Mutations in a minibinder against C-lysozyme inhibitor

The target was C-lysozyme inhibitor: MKGKVIIAAMAFVSFSALADEGQSLSDFASAKSTSKSYSQLISKNKLPAWVKSGGTSTPSTEVTVAGKKYIALSGCKPHSCPEQNIAVLYSPDSGDIHGVFSDFNAEKNRETLTWLNLDPIDSDAIKNALFNRLYGN

The starting binder was: SNLTLAEKEALVRIAKKDFRRKMKAAGGDAAETIRLRRELVYQVFDIYISDDGPDQYIIEFNGN

All structures and outcomes were computed, and none was tested by experiment.

The first candidate changed binder Gln56 to Ser and was predicted to be harmful. From the binder's strand, Gln56 had rested against target Thr112 and Thr114 and hydrogen-bonded to the latter. Serine may have been too short to do the same, but the complex could not be modelled reliably enough to tell.

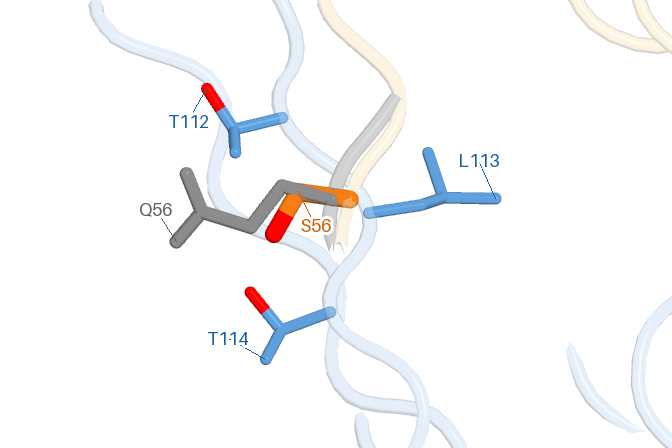
Gln56 to Ser beside target Thr112, Leu113 and Thr114, with the old side chain gray, the new one orange and target residues blue. Throughout, dashed lines are the polar contacts of just the one model drawn; the discussion ignores those that don't recur across predictions.

Further along the strand, Ile59 to Val improved the modelled interface and gave the best design so far. Both residues made the same backbone hydrogen bond with target Glu111, while binder Ile49 and Asp52 lost contact with target Asn128 and Ile121, respectively. The contacts did not explain the gain.

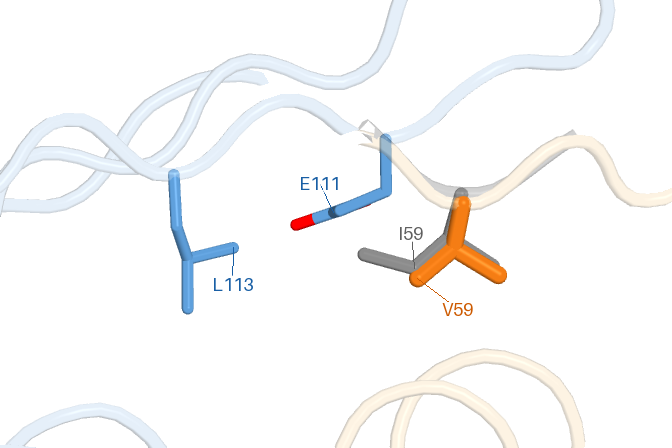
Ile59 to Val near target Glu111 and Leu113.

With Arg37 to Leu, in the binder's second helix, the modelled interface deteriorated sharply. Arg37 had lain against target Phe104, and the mutant had no dependable placement on the target. The shorter, branched leucine apparently could not substitute for arginine's reach or charge.

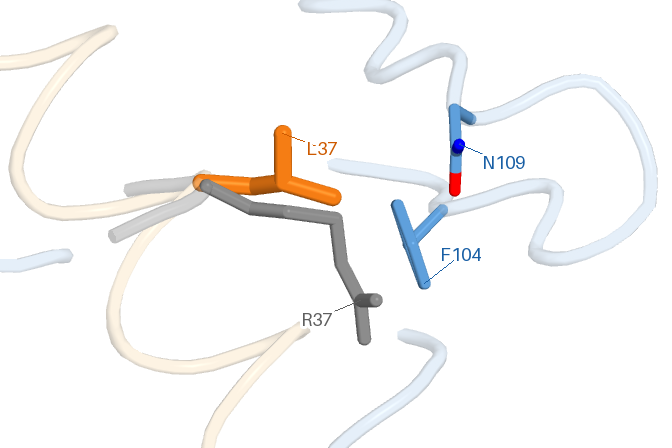
Arg37 to Leu with target Phe104 and Asn109.

The next candidate combined Arg38 to Trp with Tyr42 to Ile in the same helix and was predicted to be very harmful. Trp38 kept the contact with target Tyr135, and Ile42 touched Tyr135 as well as the original partner, target Phe131. However, binder Val41 lost contact with target Leu113, suggesting that the helix sat differently. Neither mutation was tested alone.

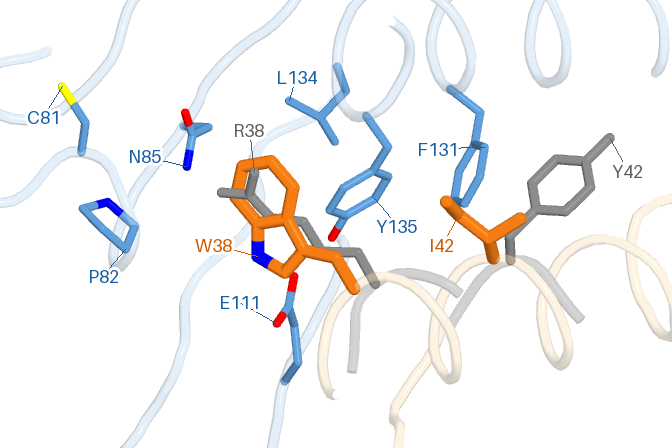
Arg38 to Trp and Tyr42 to Ile among target residues including Pro82, Phe131 and Tyr135.

Pairing Arg38 to Thr with Ile58 to Ser caused a large deterioration in the modelled interface. Thr38 gave up target Tyr135 and found no stable partner, whereas Ser58 stayed against target Arg110 and added a hydrogen bond to Thr112. Despite some gains elsewhere, binder Ile34, Val41 and Phe61 parted from target Pro82, Leu113 and Arg110, respectively. The lost packing probably outweighed the new contacts.

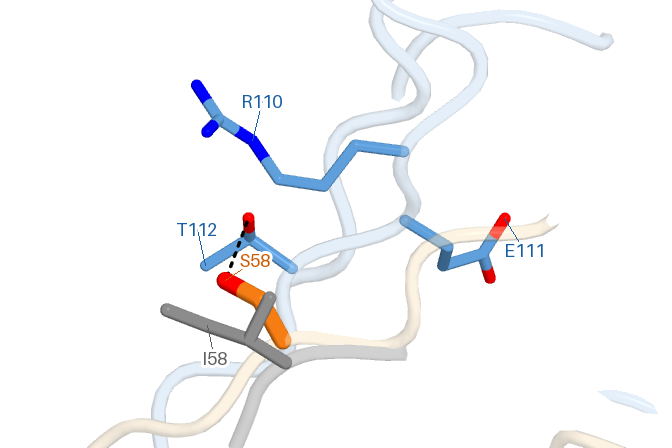
Ile58 to Ser opposite target Arg110, Glu111 and Thr112.

Phe45 to Asn was predicted to be harmful. The phenylalanine had projected from the helix toward target Trp115, Lys127 and Phe131, of which asparagine reached only Phe131. A small polar amide was probably a poor match for this largely aromatic patch.

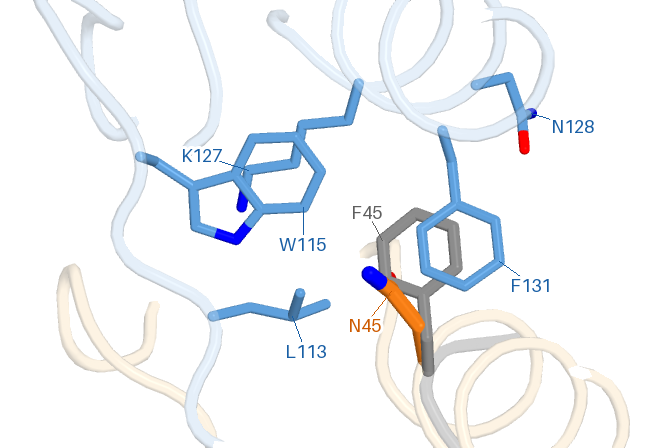
Phe45 to Asn with target Leu113, Trp115, Lys127, Asn128 and Phe131.

Changing Val59 to Arg made the modelled interface deteriorate severely. Val59 had paired through its backbone with target Glu111, but no trustworthy arrangement emerged with arginine. A long, charged side chain may have been difficult to accommodate where the two strands met.

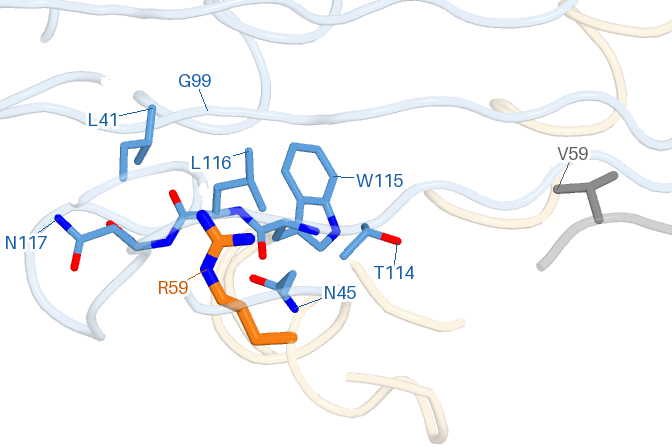
Val59 to Arg, laid onto the earlier design's pose, with target residues including Thr114, Trp115 and Leu116.

Tyr57 to Leu was predicted to be very helpful and joined Val59 in the best design so far. Leucine preserved the backbone hydrogen bond with target Leu113 and also packed against that residue, while binder Ile49 gained packing and a backbone hydrogen bond with target Lys127. The smaller aliphatic side chain seemed to fit this hydrophobic spot better than tyrosine's polar-tipped ring.

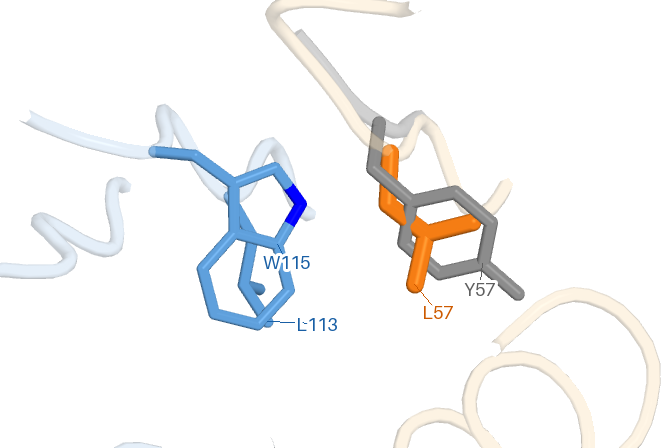
Tyr57 to Leu beside target Leu113 and Trp115.

When Phe45 to Ala was introduced with Gln56 to Asp, the modelled interface deteriorated greatly. Ala45 retained target Phe131 but lost Trp115, Lys127 and Asn128. Asp56 still touched target Thr112 and Thr114, though without the hydrogen bond, and the backbone bond between binder Asp55 and target Trp115 disappeared. Either mutation could have contributed.

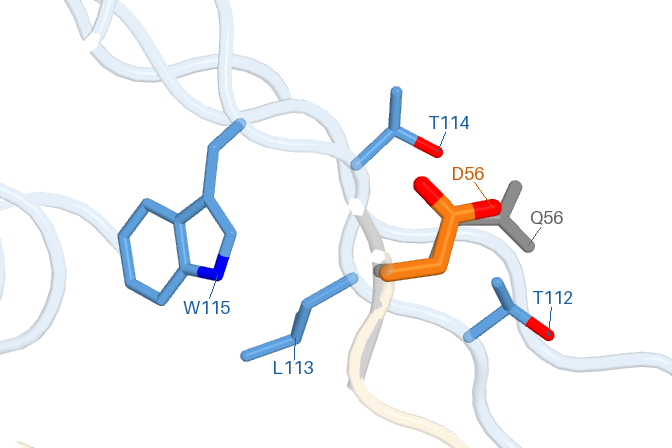
Gln56 to Asp alongside target Thr112, Leu113, Thr114 and Trp115.

A candidate carrying Tyr42 to Arg and Phe45 to Leu improved the modelled interface, and both mutations were kept. Arg42 maintained tyrosine's contact with target Phe131 and added hydrogen bonds to Asn128 and Asn132. Leu45 no longer reached target Lys127 or Asn128 but still covered Trp115 and Phe131. The pair plausibly preserved the hydrophobic packing while engaging the polar residues beside it, although the two contributions were not separated.

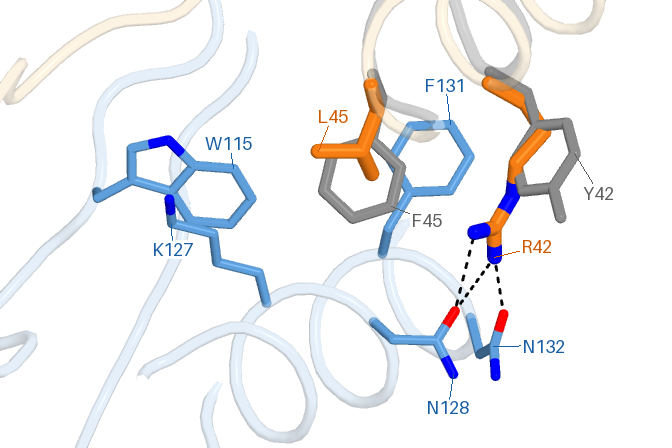
Tyr42 to Arg and Phe45 to Leu with target Trp115, Lys127, Asn128, Phe131 and Asn132.

Gln56 to Tyr, together with Val59 to Ile, was predicted to be harmless but offered no advantage and was not retained. Tyr56 only grazed the target strand from Thr112 to Trp115, and Ile59 kept the backbone bond with target Glu111. Binder Asp51 lost its backbone hydrogen bond to target Lys127. Glutamine's bond to target Thr114 thus appeared dispensable in this setting.

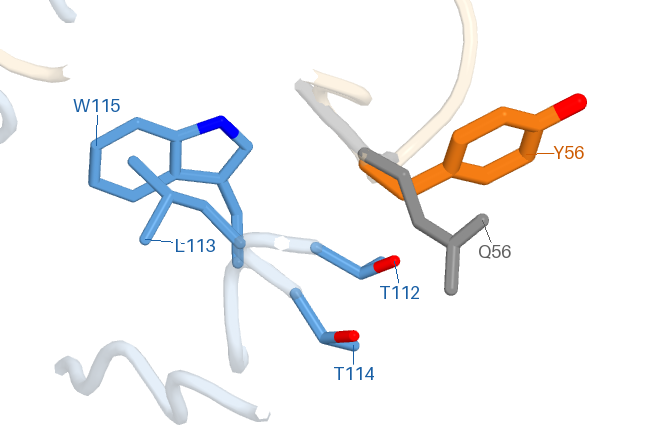
Gln56 to Tyr next to target Thr112, Leu113, Thr114 and Trp115.

The combination of Pro54 to Ile and Ile58 to Asp left the modelled interface about as good as before and was set aside. Either residue at position 54 merely brushed target Trp115. Asp58 remained against target Arg110 and hydrogen-bonded to Thr112. Binder Asp52 gained a hydrogen bond to the backbone of target Asp122 but approached the like-charged Asp124, so gains and costs may have cancelled.

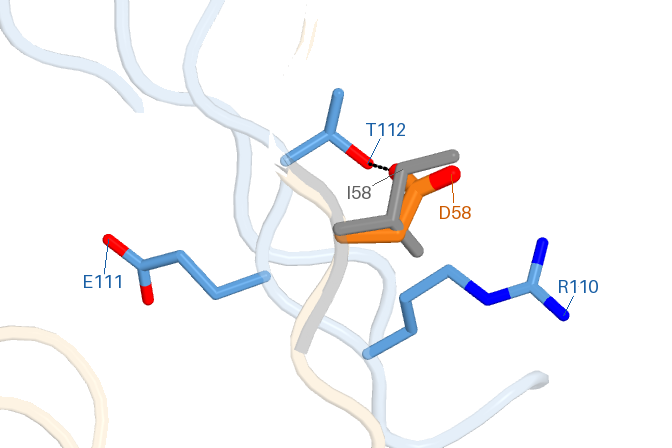
Ile58 to Asp opposite target Arg110, Glu111 and Thr112.

Near the binder's C-terminus, Gly63 to Asp was predicted to be neutral and was not adopted. Neither residue made a lasting contact with the target, which probably explained the lack of effect.

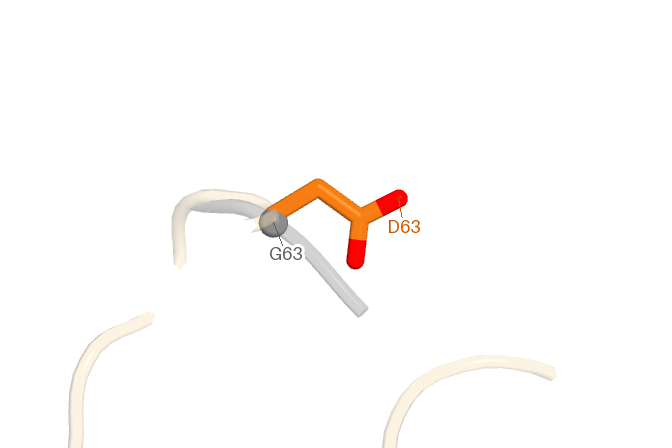
Gly63 to Asp, with no target residue close enough to be drawn.

Arg38 to Ile with Val59 to Arg was predicted to be highly harmful. The original residues had contacted target Tyr135 and Glu111, respectively, and the mutant could not be positioned with any certainty. Arg59 had been very damaging alone and may have sufficed here, leaving the effect of Ile38 unresolved.

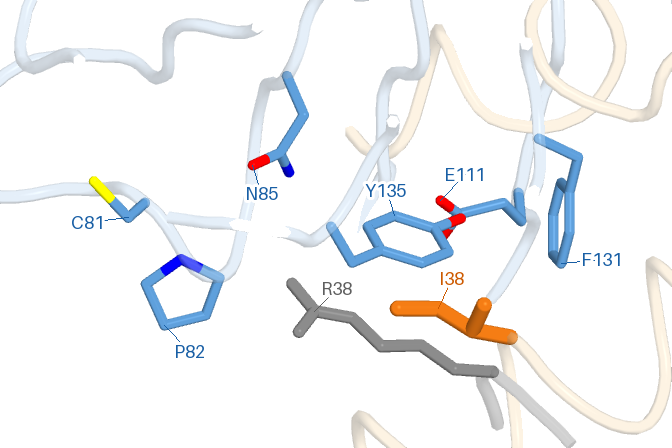
Arg38 to Ile, laid onto the earlier design's pose, with target residues including Pro82, Phe131 and Tyr135.

The mutations Asp55 to Gln and Glu60 to Gln were together predicted to be harmless, and the best design so far stayed unchanged. Gln55 kept the backbone bond with target Trp115. Gln60 exchanged the salt bridge with target Arg110 for hydrogen bonds to that residue and to the backbone of Lys108 and Asn109, while binder Asn62 lost its hydrogen bond to Asn109. The trade appeared roughly even.

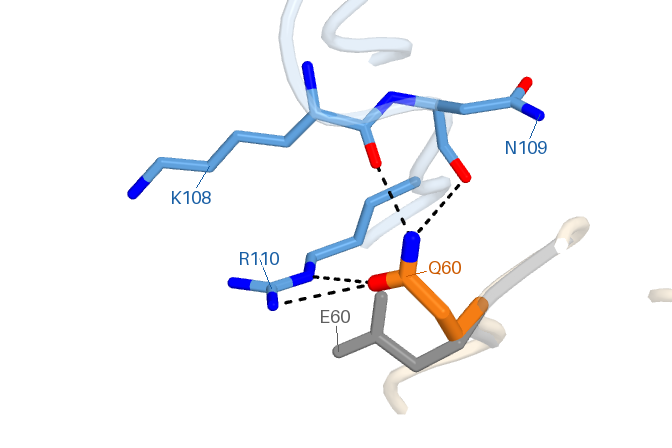
Glu60 to Gln near target Lys108, Asn109 and Arg110.

Shortening Glu60 to Asp neither improved nor worsened the modelled interface appreciably, so glutamate was retained. The salt bridge with target Arg110 survived, suggesting that either acid could reach it, and binder Asn62 gained a hydrogen bond to the backbone of target Lys108.

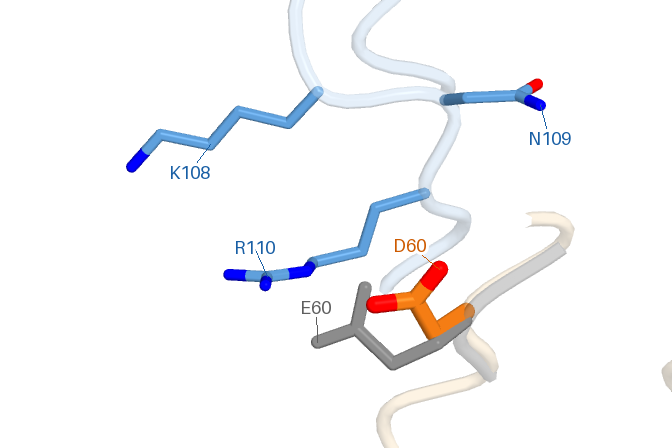
Glu60 to Asp near target Lys108, Asn109 and Arg110.

The best design overall carried Ile59 to Val, Tyr57 to Leu, Tyr42 to Arg and Phe45 to Leu. Its interface was modelled with confidence and predicted to be far better than that of the starting binder.

Its sequence was: SNLTLAEKEALVRIAKKDFRRKMKAAGGDAAETIRLRRELVRQVLDIYISDDGPDQLIVEFNGN

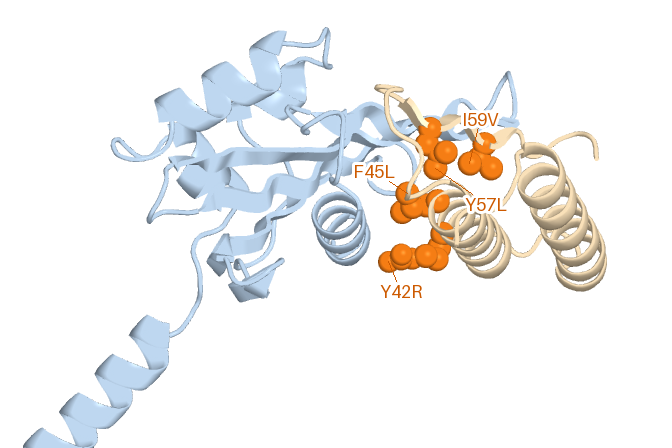
The whole final complex, with the target pale blue, the binder pale orange and side chains that differ from the start as orange spheres.

Overall, the predictions favored a binder strand whose backbone, with its flanking residues, paired through positions 55, 57, 59 and 61 with target Trp115, Leu113, Glu111 and Asn109. Compact aliphatic side chains were preferred there, especially leucine at 57 and also valine at 59. On the helix, they favored arginine at 37 against target Phe104 and a sizeable hydrophobic residue at 45 against Trp115 and Phe131, best as Leu45 combined with Arg42 bonding to target Asn128 and Asn132. Binder Ile34, Val41 and Phe61 supplied further packing but were never varied.

The predictions tolerated the substitutions tried at binder positions 54, 55, 60 and 63, as well as Tyr56 and Asp58 within their pairs. They argued against leucine at 37, asparagine at 45, serine at 56 and arginine at 59. They also favored keeping Arg38 against target Tyr135, though less conclusively, because every replacement came with a second mutation.